A minibinder for the signal recognition particle 19 kDa protein

The target was the signal recognition particle 19 kDa protein from Methanomicrobiales, or possibly one domain of it.

Target sequence: MAAGECIIYPCYFNAAYSRAEGRRVPRSIGVKAPVLTDLERALKKSGIPFRAEDKHHPAHWTRREGRLVVEWKEKKELLIRKVAQRLEARK

Starting binder sequence: PSARERRLIREFIRELKREFPELASGHEASLFPTAADFLYVFFEDDEDEDLESSFEEFLSNQVEYLGLPPEYKERLLEFLRRFLARNQ

Co-folded model of the target and the binder:
Amino acid sequence: MAAGECIIYPCYFNAAYSRAEGRRVPRSIGVKAPVLTDLERALKKSGIPFRAEDKHHPAHWTRREGRLVVEWKEKKELLIRKVAQRLEARK
Amino acid sequence: PSARERRLIREFIRELKREFPELASGHEASLFPTAADFLYVFFEDDEDEDLESSFEEFLSNQVEYLGLPPEYKERLLEFLRRFLARNQ
């Protein structure tokens, strides 16, 4: 993974998951069953460059969901918050 | 998006290239297909969201990513406003 990139997974935003299962946002701002294309659309609307990869999150039950490698130079938590806001707006 | 919306996207990009030809070379040229993707998603996913506000956020990230002078954000927003006024 090159400098200025970070990885995000759909499970980060899943309101049904515990943090041990991979959730990275509070349940109140998480969404139901997010998929990779939801994240892709959020990044496209935000103007944030990314590429998709067919790789797994380390948590054992989030395997095969895919991931995005995002060109992002700020704190990862800021990116996660921005994506969460876009996902919540779509419902 | 609808056929009308797809035509609007093509016209927007065509006029964008005409008004900002200095962006057509180097890595900055990626703005054109990236803006098309933005509009495509906007017309499909956020019908209740204000286009100008959404484009402002898009531009904030793109201007920073591409290393453009900061005045480009307002210049591109003003371009959007003019485009929307012409296509009412």
């Amino acid at each position: 993974m090159a400098a200025g990139e970070c990885i995000i997974y759909p499970c980060y935003f899943n309101a049904a998951y515990s943090r041990a299962e991979g959730r990275r946002v509070p349940r109140s701002i998480g969404v139901k069953a997010p998929v990779l294309t939801d994240l892709e659309r959020a990044l496209k609307k935000s103007g944030i460059p990314f590429r998709a990869e067919d790789k797994h999150h380390p948590a054992h039950w989030t395997r095969r969901e895919g991931r995005l490698v995002v060109e992002w130079k700020e704190k990862k938590e800021l990116l996660i918050r921005k994506v969460a806001q876009r996902l919540e707006a779509r419902k | 998006p609808s056929a009308r919306e797809r035509r609007l996207i093509r016209e927007f990009i065509r006029e964008l290239k005409r008004e900002f030809p200095e962006l057509a070379s180097g890595h900055e040229a990626s703005l054109f297909p990236t803006a098309a993707d933005f509009l495509y998603v906007f017309f499909e996913d956020d019908e209740d969201e204000d286009l100008e506000s959404s484009f402002e956020e898009f531009l904030s990230n793109q201007v920073e990513y591409l290393g453009l002078p900061p005045e480009y954000k307002e210049r591109l927003l003003e371009f959007l406003r003019r485009f929307l006024a012409r296509n009412q």

All structures and effects on binding were computed, not measured.

The first design combined A35→V in the binder's second helix with E64→K in its third. A35 had no steady contact with the target, while E64 lay close to the like charge of target E74. The design was predicted to bind better than the starting binder, and both edits were kept. V35 made no steady contact either, but K64 formed a salt bridge with target E74. Turning repulsion into attraction was the likely benefit, although the edits were not tested separately.

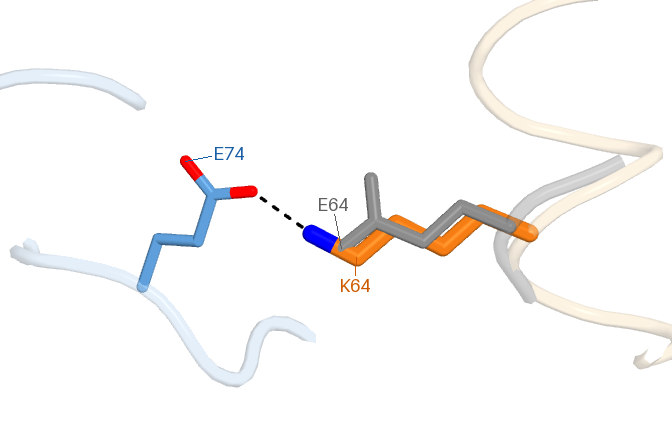
Binder edit E64→K beside target E74, with the old side chain in gray, the new one in orange and the target in blue. Only one of the repeated predictions is pictured each time, with dashes for its possible hydrogen bonds; the description keeps to bonds found in a majority of the models.

The next design paired Q62→Y in the binder's third helix with E71→S in its fourth. Q62 had rested against target G47 and hydrogen-bonded to its backbone, whereas binder E71 had no lasting contact. The pair scored above the best design so far and was carried forward. Y62 gave up the hydrogen bond but lay against both G47 and P49 of the target, and S71 stayed out of the interface. Glycine leaves the backbone exposed and proline offers a nonpolar ring, so this surface plausibly suited a flat aromatic side chain.

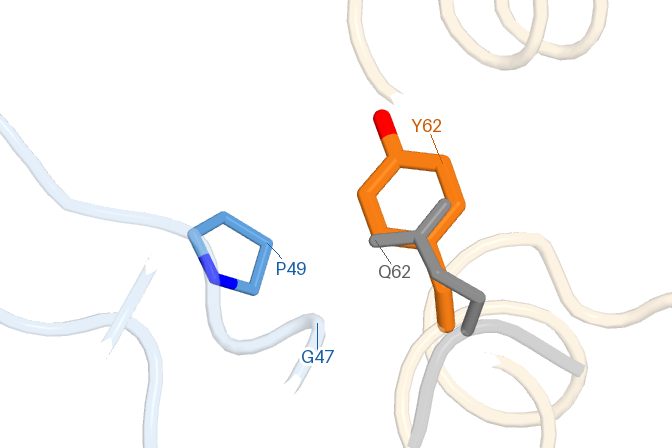
Binder edit Q62→Y with target G47 and P49.

E44→Q in the binder's second helix came together with F58→Y in the third. E44 had no steady partner, and F58 sat against target S46 and G47. The edits were expected to hurt and were dropped. Q44 only grazed target R41, and Y58 kept the same neighbors as phenylalanine. The added hydroxyl may have fitted poorly, or the lost negative charge may have mattered, but the contacts did not settle which.

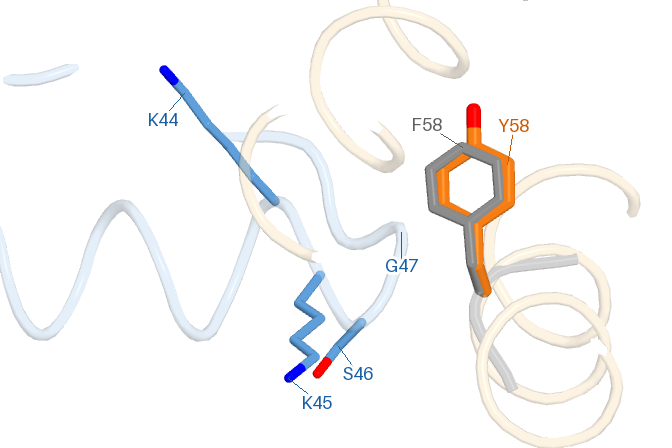
Binder edit F58→Y with target K44, K45, S46 and G47.

Another design carried Y65→M in the binder's third helix and E74→D in its fourth. Y65 had touched target P49 and E71, while binder E74 made no steady contact. This was expected to be a much weaker binder and was set aside. M65 reached target P49 but not E71, and binder D74 found no partner. Elsewhere, binder D45 lost its salt bridge to target R90, and binder N61 its contact with target G47. The tyrosine ring may have helped to seat the wider interface.

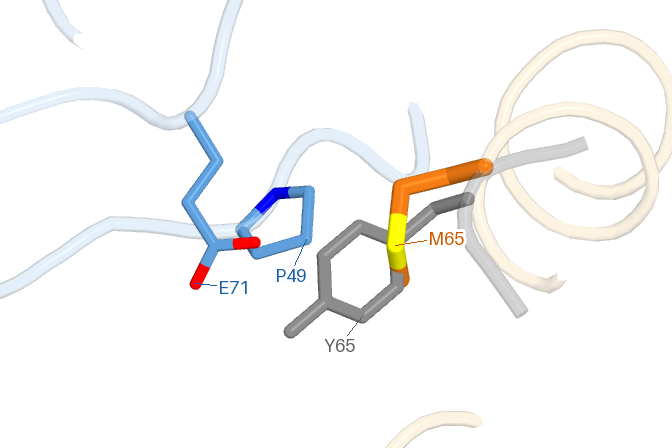
Binder edit Y65→M with target P49 and E71.

The single edit E47→P changed a residue in the loop between the binder's second and third helices, where the glutamate formed salt bridges with target K45 and R86. The design scored about level with the best design so far and was not adopted. P47 made no steady contact, and binder E49 lost its bridge to target R86, but binder D46 gained one to target K45. A neighboring acid apparently made up for the one removed.

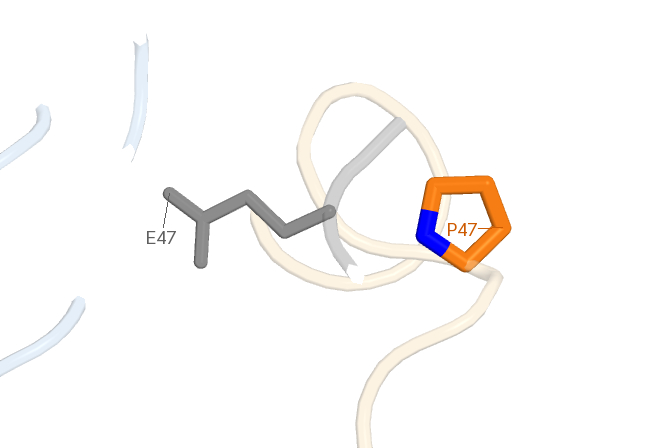
Binder edit E47→P, with the old binder laid onto the new pose and no target residue near enough to draw.

E47→W was then combined with Y62→L, replacing the loop acid that paired with target K45 and R86 and the ring that covered target G47 and P49. The design was predicted to bind far worse, and neither edit was kept. The binder could not be placed reliably on the target, so there were no new contacts to show which change was responsible.

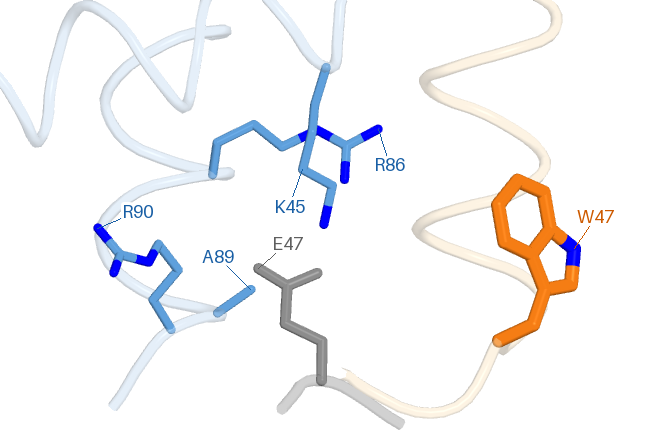
Binder edit E47→W, laid onto the earlier design's pose, with target K45, R86, A89 and R90.

Y62→L was also made alone, removing the ring from target G47 and P49 while leaving the loop intact. It was predicted to weaken binding greatly and was rejected. Again no dependable pose emerged, so this edit was enough to account for the preceding result. Leucine is nonpolar but branched, and probably could not lie along this surface as tyrosine had.

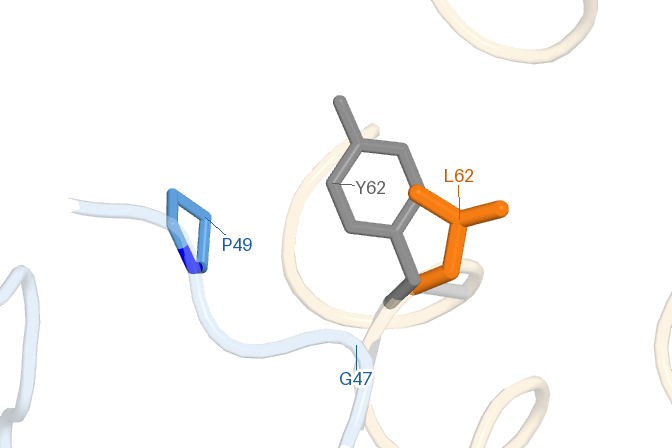
Binder edit Y62→L with target G47 and P49.

In the binder's third helix, S54→M replaced a serine that only brushed target K45 and R86. The edit was predicted to strengthen binding and became part of the best design so far. M54 packed against both residues, while binder D45 gained contact with target R90 and binder E47 with target K45. Lysine and arginine carry their charges on long hydrocarbon stems, and the flexible methionine probably had the reach to settle against them.

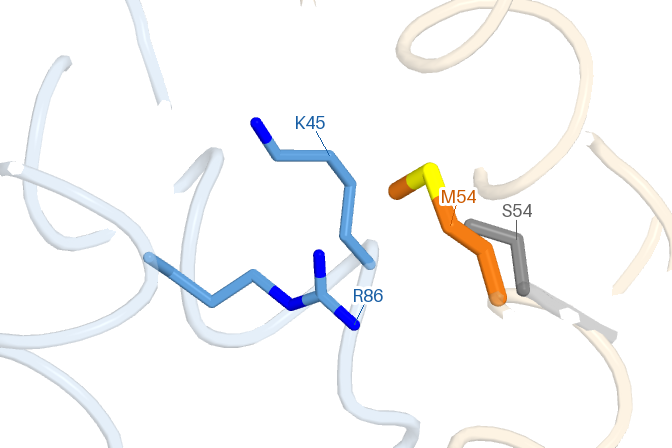
Binder edit S54→M with target K45 and R86.

Two edits in the binder's loop followed, D46→S and E47→Y. D46 had lightly touched target A89 and K91, while E47 lay against target K45 and A89 and formed salt bridges with K45 and R86. The design scored below the best design so far and was discarded. Neither new residue held a steady contact, and binder D45 no longer packed against target R90. Unlike the proline design, this one left no acid at position 46 to stand in for E47, which may explain the difference.

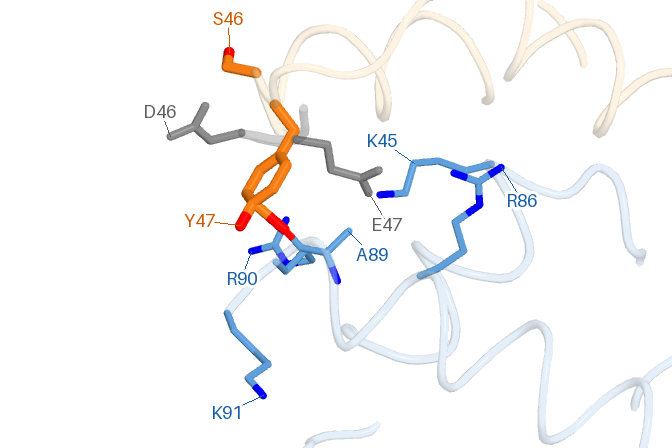
Binder edits D46→S and E47→Y with target K45, R86, A89, R90 and K91.

The same positions next received D46→N and E47→D, again starting from the light contact of D46 with target A89 and K91 and the bridges from E47 to target K45 and R86. These edits were expected to help, and both were retained. N46 touched as lightly as before, and D47 kept both bridges. Their neighbor D48 gained a backbone-to-backbone hydrogen bond with target A89 and packed against target K91. The shorter acid may have drawn the loop closer, although its effect could not be separated from that of N46.

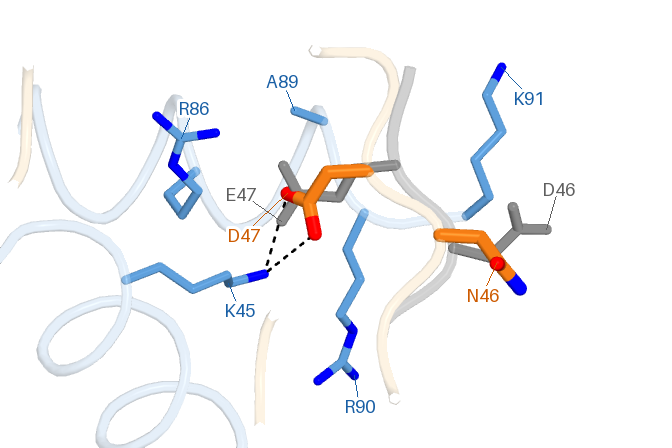
Binder edits D46→N and E47→D with target K45, R86, A89, R90 and K91.

F58→L replaced the ring on the binder's third helix that rested on target S46 and G47. The design was expected to be a far weaker binder, and phenylalanine stayed. No trustworthy placement on the target was found. As at binder position 62, a nonpolar side chain was not sufficient, suggesting that the broad, flat shape of the ring mattered.

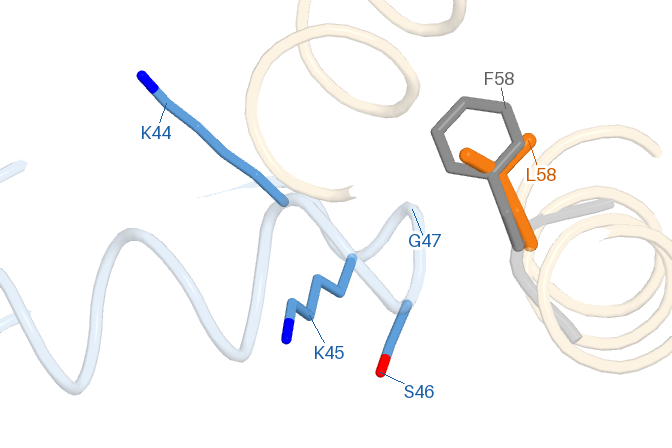
Binder edit F58→L with target K44, K45, S46 and G47.

In the binder's loop, D48→V changed the residue that shared a backbone hydrogen bond with target A89 and met target K91 through both packing and a salt bridge. It was predicted to bind worse and was not kept. V48 had no steady contact, and binder D47 lost its bridges to target K45 and R86. Although valine has the same backbone groups, the acidic side chain was probably needed to hold this stretch of loop in place.

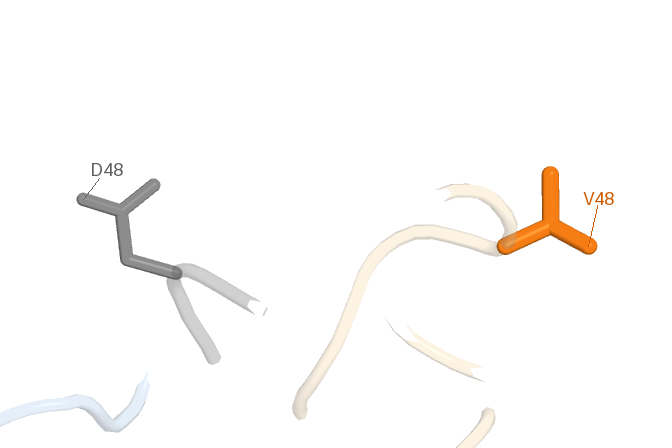
Binder edit D48→V, with the old binder laid onto the new pose and no target residue near enough to draw.

The next design joined D47→E to Y62→M. Binder D47 had bridged to target K45 and R86, and Y62 had covered target G47 and P49. The design scored far below the best design so far and was dropped. E47 preserved both bridges, but M62 only skimmed target G47, and binder D48 lost its hydrogen bond to target A89. Losing the ring was the likelier main cause, with a possible added cost from the longer acid.

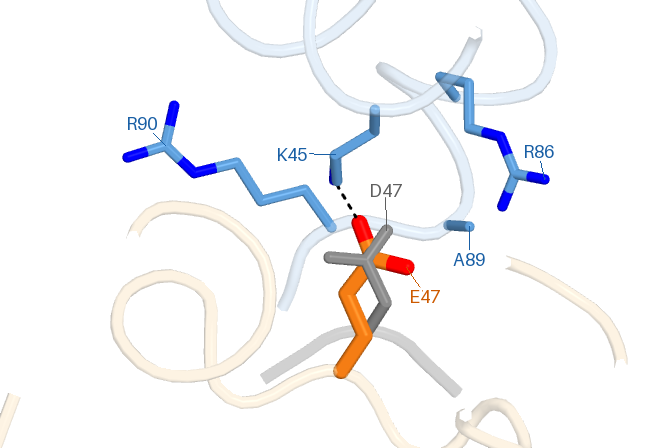
Binder edit D47→E with target K45, R86, A89 and R90.

E44→Y was tried together with F58→L. By this stage binder E44 lay against target R41 and formed a salt bridge with it, while F58 still rested on target S46 and G47. The pair was expected to hurt greatly and was rejected. The binder had no reliable pose, but since F58→L had done the same alone, little could be learned about tyrosine at position 44.

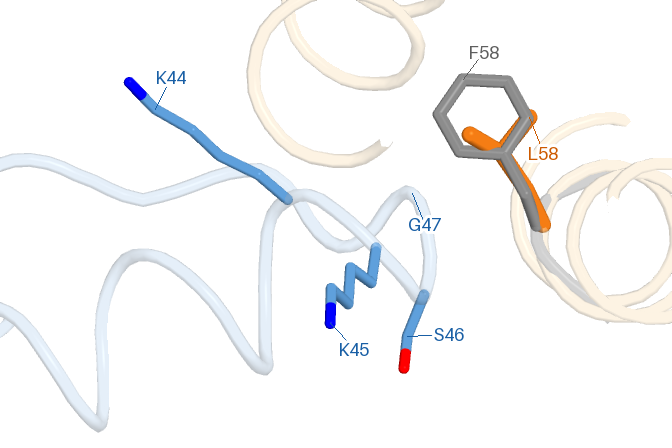
Binder edit F58→L with target K44, K45, S46 and G47.

F58→D put a small acid in place of the ring against target S46 and G47. It was predicted to bind much worse and was not carried forward. The complex could not be modelled with confidence. Despite the target lysines nearby, this position seemed to need a packing surface, and a carboxylate would be costly to withdraw from water.

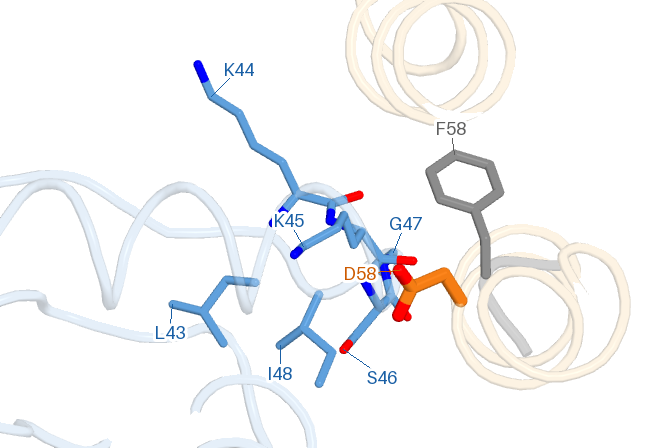
Binder edit F58→D, laid onto the earlier design's pose, with target residues L43 through I48.

D47→V changed the loop residue that lay against target K45 and paired with the charges of both K45 and R86. The edit was predicted to weaken binding, so aspartate remained. V47 merely grazed target A89. Binder D45 shifted its packing from target R90 to K45, and binder D48 lost its hydrogen bond to target A89 and its packing on K91. With asparagine now at binder position 46, the loop probably lacked the spare acid that had compensated in the proline design.

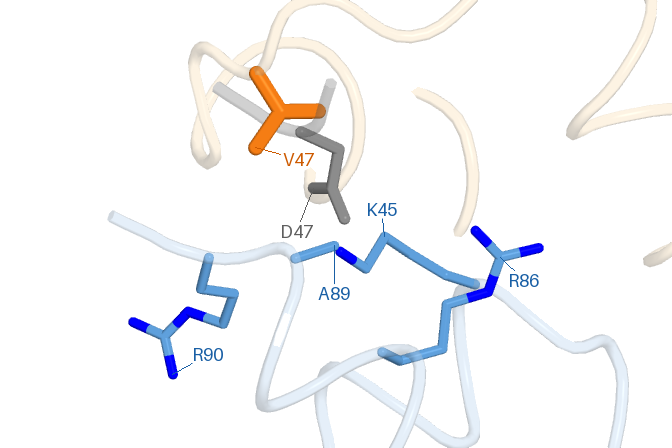
Binder edit D47→V with target K45, R86, A89 and R90.

M54→R and E57→I were made together in the binder's third helix. M54 had packed against target K45 and R86, and E57 had formed a salt bridge with that arginine. The design scored far below the best design so far and was set aside. R54 kept the packing but brought a positive charge close to target R86, while I57 only brushed target S46. Binder E49 gained a bridge to target K45, but the loop lost packing and its hydrogen bond to target A89. Adding repulsion while removing an attraction was the likely problem.

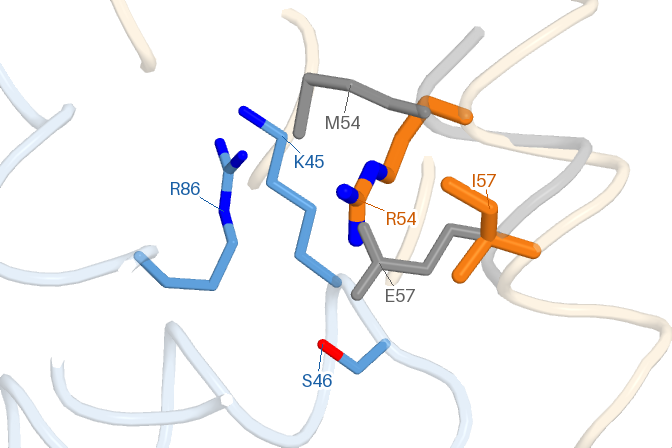
Binder edits M54→R and E57→I with target K45, S46 and R86.

D47→E was also paired with Y62→A, changing the acid that bridged to target K45 and R86 and the ring over target G47 and P49. This was expected to be a much weaker binder and was discarded. E47 bridged only to target K45. A62 made a backbone hydrogen bond with target G47 but did not reach P49, and binder D48 lost its hydrogen bond and packing. New contacts from binder D37 and Y65 to target K44 and K73, respectively, suggested that the binder had shifted, perhaps for want of the ring.

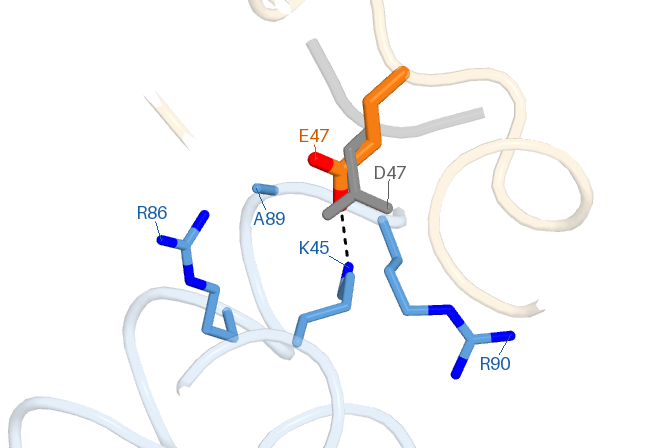
Binder edit D47→E with target K45, R86, A89 and R90.

E49→H in the binder's loop accompanied M54→L in its third helix. E49 had formed a salt bridge with target R86, and M54 had lain against target K45 and R86. The design was predicted to bind worse and was not kept. H49 made no steady contact and L54 scarcely reached either residue, while binder D47 lost its bridge to target R86 and binder D48 its hydrogen bond to target A89. Both the missing charge and the shorter reach of leucine could have contributed.

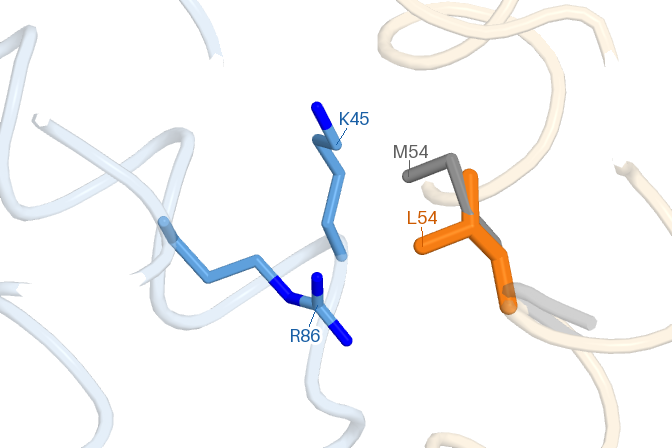
Binder edit M54→L with target K45 and R86.

The best design overall carried A35→V, D46→N, E47→D, S54→M, Q62→Y, E64→K and E71→S. It was predicted to bind far better than the starting binder, and its interface was modelled with confidence.

Final binder sequence: PSARERRLIREFIRELKREFPELASGHEASLFPTVADFLYVFFEDNDDEDLESMFEEFLSNYVKYLGLPPSYKERLLEFLRRFLARNQ

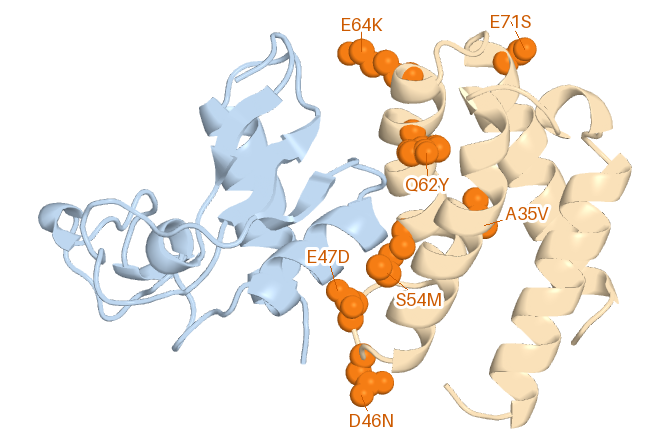
The whole final complex, with the target in pale blue, the binder in pale orange and the side chains that differ from the start as orange spheres.

The predictions favored a binder that met two kinds of surface. Along the uncharged target stretch from S46 to P49, they favored aromatic rings on the binder's third helix: phenylalanine at 58 and tyrosine at 62 and 65, alongside N61, which hydrogen-bonded to the backbone of target S46. Every design that traded one of these rings for a nonaromatic side chain scored far lower. Nearby, lysine at binder position 64 appeared to suit target E74.

Against the target's basic residues R41, K45, R86, R90 and K91, the predictions favored acids supported by nonpolar packing. Binder E44, D45, D47, D48, E49 and E57 supplied the salt bridges, with the most direct evidence for D47 and D48. Binder F38, V41 and M54 packed around target K45, and the long, uncharged methionine was the preferred residue among those tried at 54. The changes to avoid, by these predictions, were removing the rings, stripping acids from the loop with no neighbor to take over, and placing a like charge beside target E74 or R86.